The target is thioredoxin H2-2 from Mesangiospermae.

Target sequence: MMVINFTASWCGPCRTIEPAIKVLAAKFTDVIFVKIDVDELMSVSEEWKVQTMPTFVLVKKGMEVDKVVGAKKDELQRKIERQRF

Starting nanobody, numbered sequentially along the chain: QVQLQESGGGLVQAGGSLRLSCAASGRTSGIILTGWFRQAPGKEREFVAAIISRSGSTKYVDSVKGRFTISRDNSKNTVYLEMNSLKPEDTAVYYCGAFEPSYSGGSRPFGFKYWGQGTQVTVSS

All structures and effects described here come from computational prediction, and real binding may differ.

## Candidate 1

The nanobody takes valine in place of Ile52, leucine in place of both Phe99 and Phe110, and arginine in place of Lys113. Predicted affinity rises. Leu110 trades packing against target Glu64 and Lys67 for hydrophobic Phe6, keeping its contact with Val57 and its backbone hydrogen bonds to Glu64. That fit may offset looser contacts at binder positions 52 and 99. All four swaps enter the parent sequence, the best design so far.

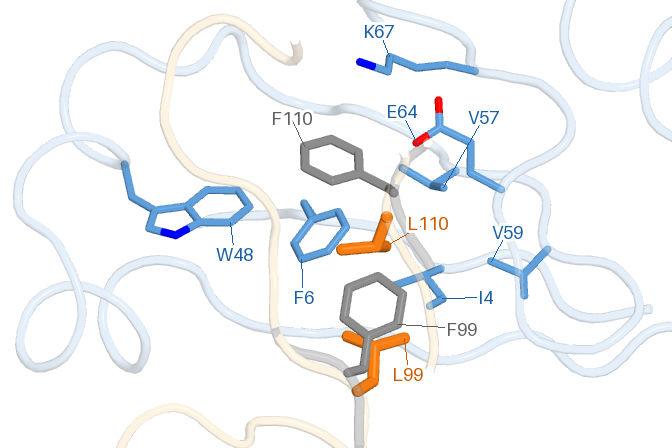
Leucines in place of Phe99 and Phe110 near target Ile4, Phe6 and Val57, with old side chains gray, new ones orange and target residues blue. The close-ups each come from a single predicted structure, whose polar contacts are dashed; the text follows the consensus of the predictions, so the two can differ.

## Candidate 2

Tyrosine in place of both Gly30 and Gly111, asparagine in place of Ile32 and glutamine in place of Leu110 are predicted to diminish binding greatly. No reliable pose emerges. In the parent, Ile32 and Leu110 both rest against target Phe6, a nonpolar ring that probably suits amides poorly.

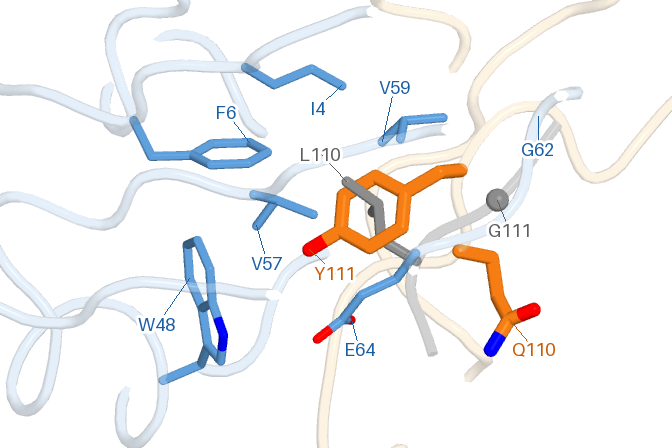
Glutamine in place of Leu110 and tyrosine in place of Gly111, near target Phe6, Gly62 and Glu64.

## Candidate 3

With aspartate in place of Val52 and asparagine in place of Ser55, predicted affinity falls sharply. The nanobody's placement becomes uncertain. Both original residues lie near target Glu40, so an added negative charge may be repelled.

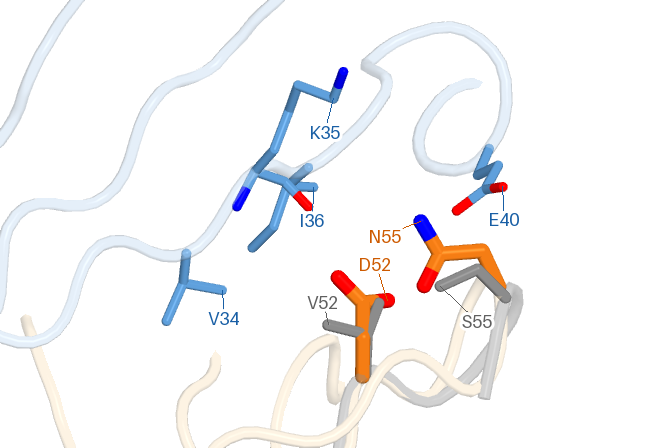
Aspartate in place of Val52 and asparagine in place of Ser55, overlaid on the parent's pose near target Ile36 and Glu40.

## Candidate 4

This candidate has histidine in place of Val52, alanine in place of Ser55, methionine in place of Ser102 and asparagine in place of Leu110. It comes out behind in the prediction. His52 gains a hydrogen bond to target Glu40, but binder positions 32 and 110 both stop packing against target Phe6. Uncovering that ring may cost more than the bond returns.

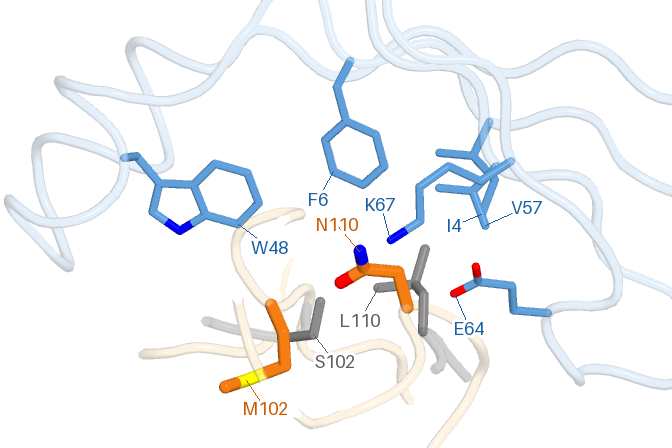
Asparagine in place of Leu110 and methionine in place of Ser102, near target Phe6, Trp48 and Val57.

## Candidate 5

Arginine in place of Gly30, with methionine in place of Leu99, is predicted to boost binding. Arg30 supplies a side chain where there was none, lying against target Val44 and forming a salt bridge with Glu47. Flexible Met99 settles against target Ile4, which leucine only grazed. Either could account for the gain, and both join the parent sequence.

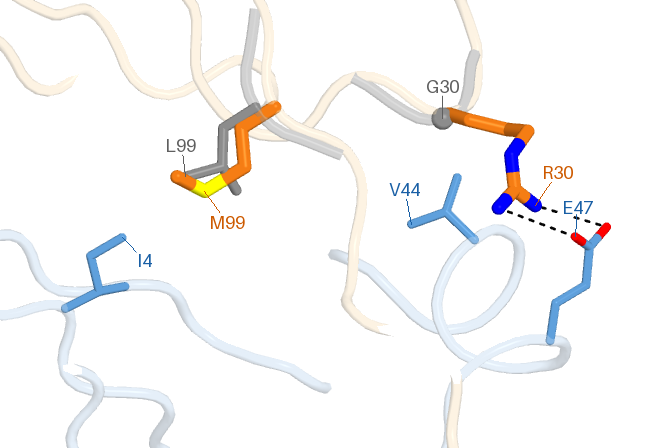
Arginine in place of Gly30 and methionine in place of Leu99, near target Ile4, Val44 and Glu47.

## Candidate 6

With phenylalanine in place of Leu110 and tyrosine in place of Phe112, predicted affinity is lower. Position 110 loses a hydrogen bond to target Glu64. Tyr112 still bonds through its backbone to target Gly62 but gives up contact with Met2, perhaps because its hydroxyl fits poorly beside that nonpolar side chain.

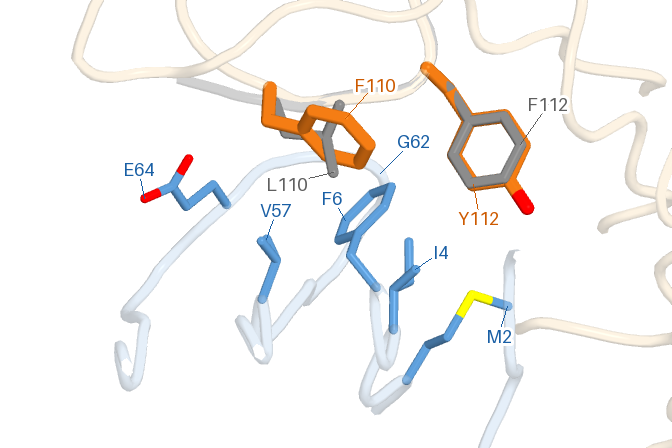
Phenylalanine in place of Leu110 and tyrosine in place of Phe112, near target Met2, Phe6 and Gly62.

## Candidate 7

Next come asparagine in place of Arg30 and leucine in place of Arg108, and predicted affinity falls. Short, neutral Asn30 still meets target Val44 but cannot keep the salt bridge to Glu47. Position 108 also loses its light touch on target Trp48.

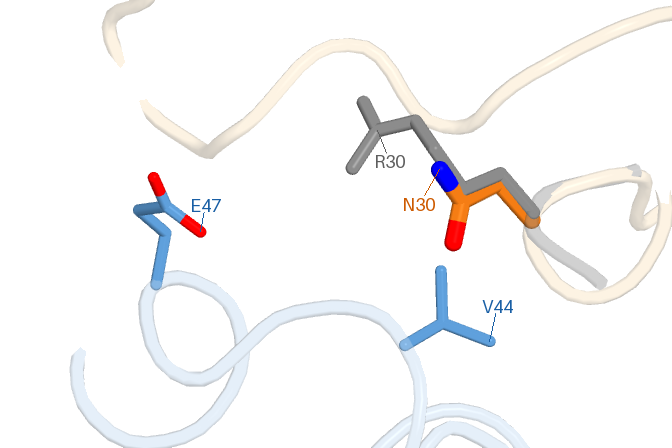
Asparagine in place of Arg30, beside target Val44 and Glu47.

## Candidate 8

Proline in place of Ile32, asparagine in place of Ser102, tryptophan in place of Tyr103 and serine in place of Pro109 are predicted to destabilize the complex. Trp103 leans on target Glu47 and Trp48, but the nanobody shifts. Its positions 32 and 110 both lose target Phe6, and the backbone pairing with target Glu64 breaks.

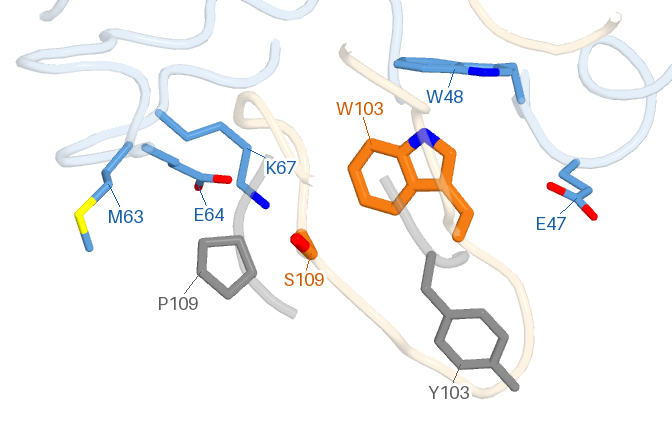
Tryptophan in place of Tyr103 and serine in place of Pro109, near target Glu47, Trp48 and Glu64.

## Candidate 9

Carrying lysine in place of Ser102 and phenylalanine in place of Leu110, this candidate comes out behind in the prediction. Lys102 only brushes target Glu47 and Trp48, while Phe110 keeps leucine's contacts and adds packing against target Trp48 and Glu64. The contacts do not explain the result.

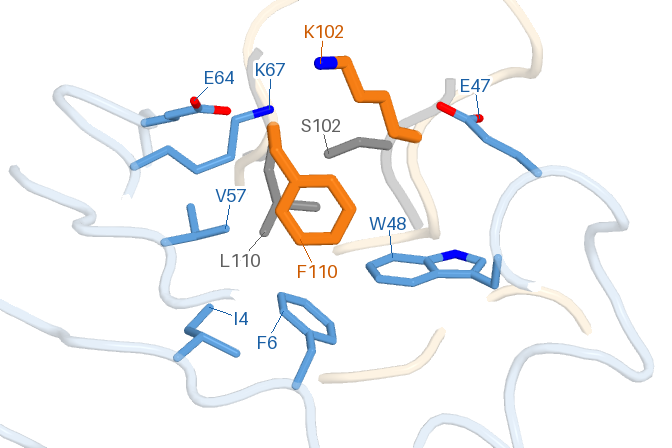
Lysine in place of Ser102 and phenylalanine in place of Leu110, near target Phe6, Glu47 and Trp48.

## Candidate 10

The swaps are aspartate in place of Ile32, methionine in place of Leu33, tryptophan in place of Tyr103 and threonine in place of Ser104. Predicted affinity is far lower, with no dependable pose. A plausible cause is the cost of burying a charge where isoleucine covered target Phe6, Ile36 and Leu41.

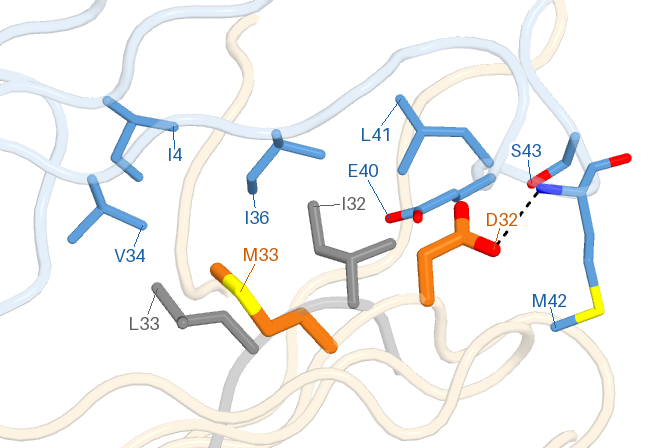
Aspartate in place of Ile32 and methionine in place of Leu33, near target Val34, Ile36 and Leu41.

## Candidate 11

Isoleucine in place of Leu33 and proline in place of Tyr103 leave predicted affinity about the same. Ile33 picks up target Ile36, while binder Ile32 lets go of target Ile36 and Phe6. Binder Arg54 adds a hydrogen bond to target Ser43. Gains and losses seem to cancel, and the parent sequence stays.

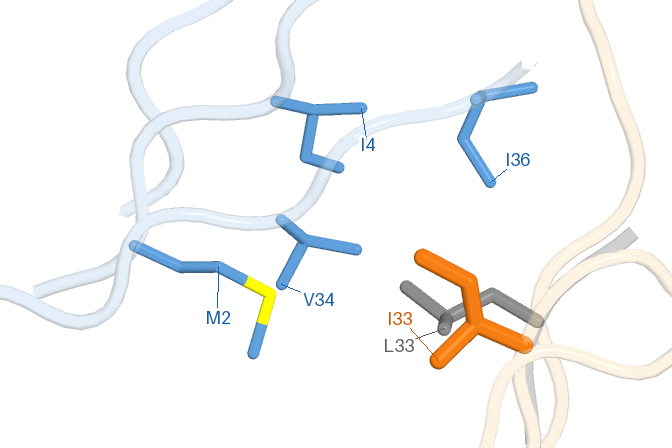
Isoleucine in place of Leu33, near target Met2, Ile4, Val34 and Ile36.

## Candidate 12

With tyrosine in place of Arg54 and histidine in place of Ser104, the candidate comes out roughly level in the prediction. Tyr54 adds contact with target Leu41, and His104 reaches target Gln51 and Val69. Losing arginine's hydrogen bond to the backbone of target Glu40 may offset these gains. Neither swap is kept.

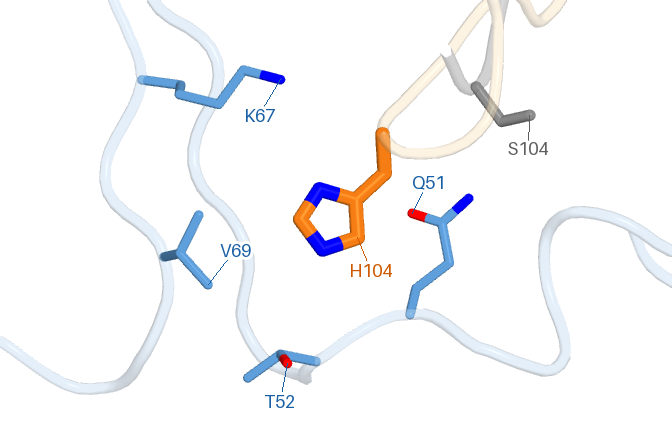
Histidine in place of Ser104 near target Gln51 and Val69, with the parent overlaid on the new pose.

## Candidate 13

Tryptophan in place of Val52 and valine in place of Ser104 are predicted to destabilize the complex severely. The pose is too uncertain to read. In the parent, Val52 sits near target Val34, Lys35 and Ile36, where a large double ring may not fit.

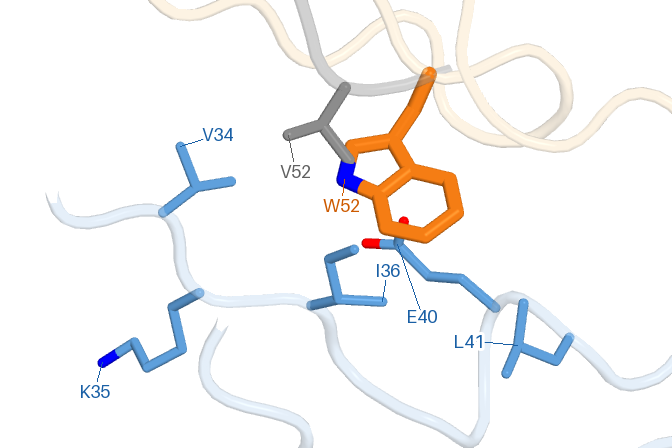
Tryptophan in place of Val52, near target Val34, Lys35 and Ile36.

## Candidate 14

Given leucine in place of Ser104 and threonine in place of Phe112, predicted affinity falls steeply. The nanobody cannot be placed with confidence. Ser104 only skims the target in the parent, so the likelier cause is removing the ring that covers target Met2 and Gly62.

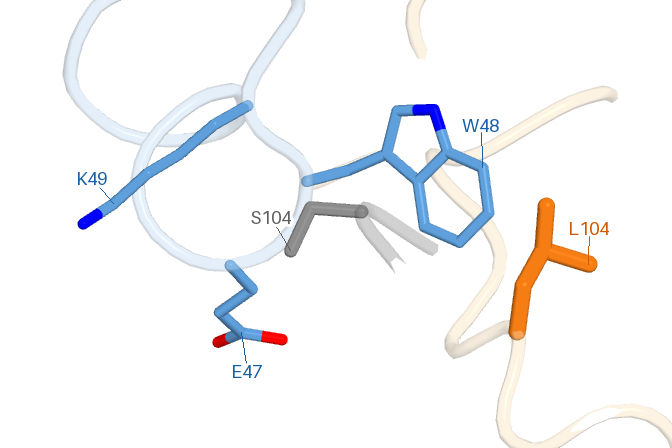
Leucine in place of Ser104, overlaid on the parent's pose near target Glu47, Trp48 and Lys49.

## Candidate 15

This candidate combines isoleucine in place of Ser102, valine in place of Ser104, leucine in place of Arg108 and tyrosine in place of Phe112. It comes out far behind in the prediction. Leu108 gains packing against target Trp48, but positions 102 and 104 disengage. Tyr112 again loses target Met2, reinforcing the suspicion that its hydroxyl is unwelcome.

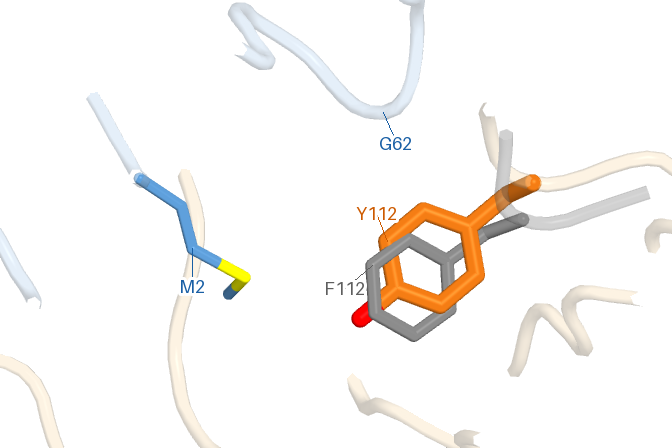
Tyrosine in place of Phe112, beside target Met2 and Gly62.

## Candidate 16

With aspartate in place of Ser57 and lysine in place of Pro109, predicted affinity is higher. Direct contacts do not explain it: Asp57 makes no lasting contact, and Lys109 touches target Glu64 more lightly than proline did. Elsewhere, binder Leu33, Met99 and Arg108 gain packing against target Met2, Val59 and Trp48, respectively. Removing a rigid proline may let the loop settle. Both swaps enter the parent sequence.

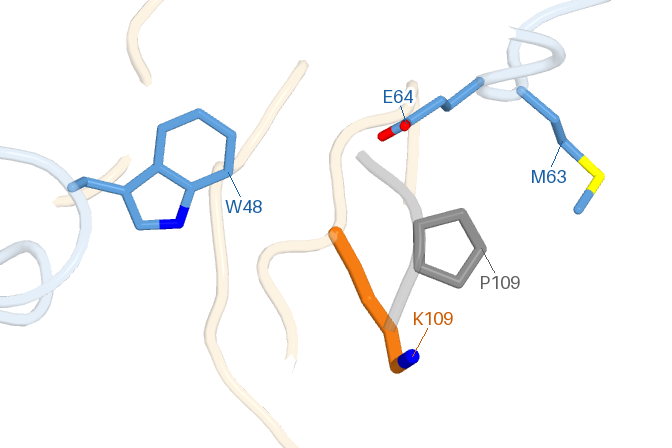
Lysine in place of Pro109, near target Trp48, Met63 and Glu64.

## Candidate 17

Serine in place of Ile32 and histidine in place of Leu110 are predicted to diminish binding markedly. Both positions lose target Phe6, and His110 also gives up target Ile4 and Trp48. Backbone bonding to target Glu64 survives, suggesting that it cannot substitute for hydrophobic packing.

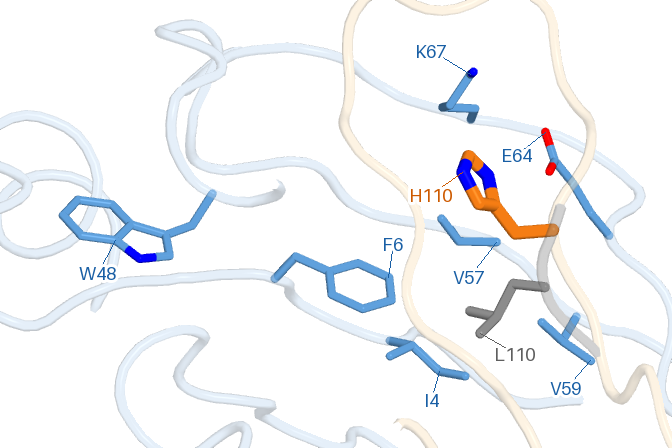
Histidine in place of Leu110, near target Ile4, Phe6, Trp48 and Val57.

## Candidate 18

Here the nanobody has serine in place of Arg30, tyrosine in place of Arg54, arginine in place of Ser55 and glutamate in place of Gly111. Predicted affinity is much lower. Arg55 forms a salt bridge with target Glu40, but Ser30 loses arginine's hold on target Ser43 and Val44, and Tyr54 loses target Met42. Replacing glycine might also strain the loop.

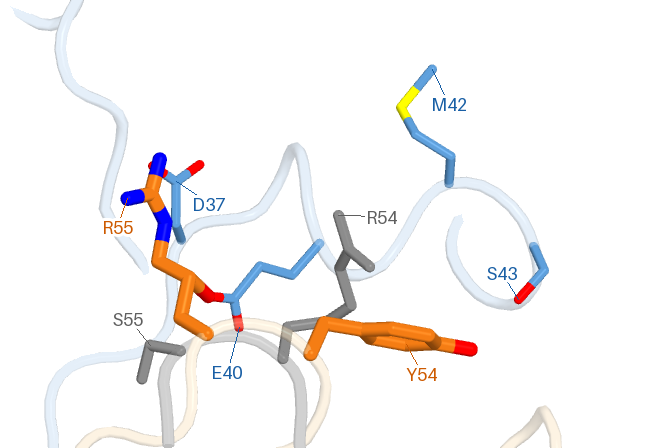
Tyrosine in place of Arg54 and arginine in place of Ser55, near target Glu40 and Met42.

## Candidate 19

Tyrosine in place of Arg30, arginine in place of Ile32, lysine in place of Tyr103 and glutamate in place of Leu110 are predicted to destabilize the complex greatly. The nanobody moves on the target. Arg32 pairs with target Glu40 but abandons Phe6 and Leu41, while Glu110 loses target Ile4 and Trp48. The salt bridge appears a poor trade for nonpolar contact.

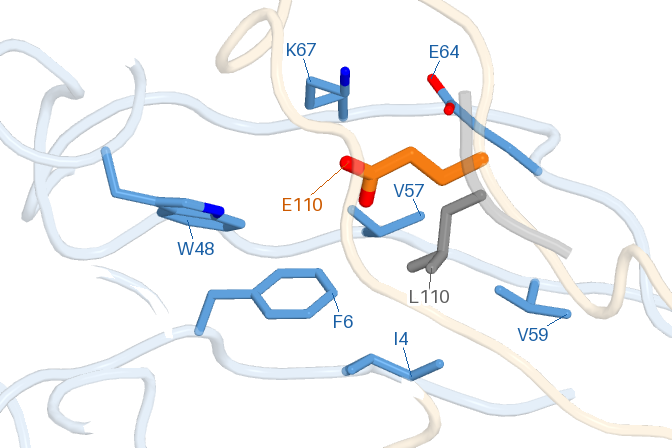
Glutamate in place of Leu110, near target Ile4, Phe6, Trp48 and Glu64.

## The resulting design

Candidate 16 is the best overall, with predicted affinity far higher than that of the starting nanobody.

Its sequence: QVQLQESGGGLVQAGGSLRLSCAASGRTSRIILTGWFRQAPGKEREFVAAIVSRSGDTKYVDSVKGRFTISRDNSKNTVYLEMNSLKPEDTAVYYCGAMEPSYSGGSRKLGFRYWGQGTQVTVSS

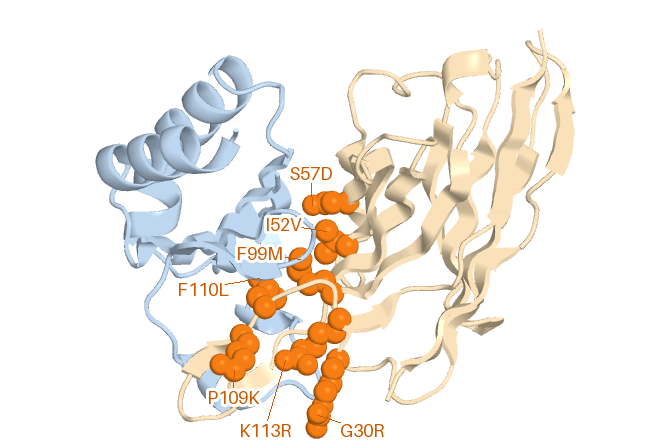
The whole final complex, with the target pale blue, the binder pale orange and side chains that differ from the start as orange spheres.

The predictions favor nonpolar side chains over the target's hydrophobic face. Binder Ile32 covers target Phe6, Ile36 and Leu41, while Leu110 fits among target Ile4, Phe6, Trp48 and Val57. Binder Met99 reaches target Ile4 and Val59, and Phe112 covers target Met2. Backbone hydrogen bonds from positions 110 and 112 to target Glu64 and Gly62 secure this loop.

Around that core, the favored binder has a modest aliphatic residue at 52, Asp57 together with Lys109, and arginine at 30, which in the final model lies along target Val44 and bonds to the backbone of Ser43.

The predictions disfavor candidates with polar or charged residues at 32 or 110, proline at 32, a return to phenylalanine at 110, tyrosine or threonine at 112, or an acidic or aromatic residue at 52. New polar bonds to target Glu40 do not rescue candidates that lose packing elsewhere. Because every candidate combines swaps, these preferences for single positions remain inferences.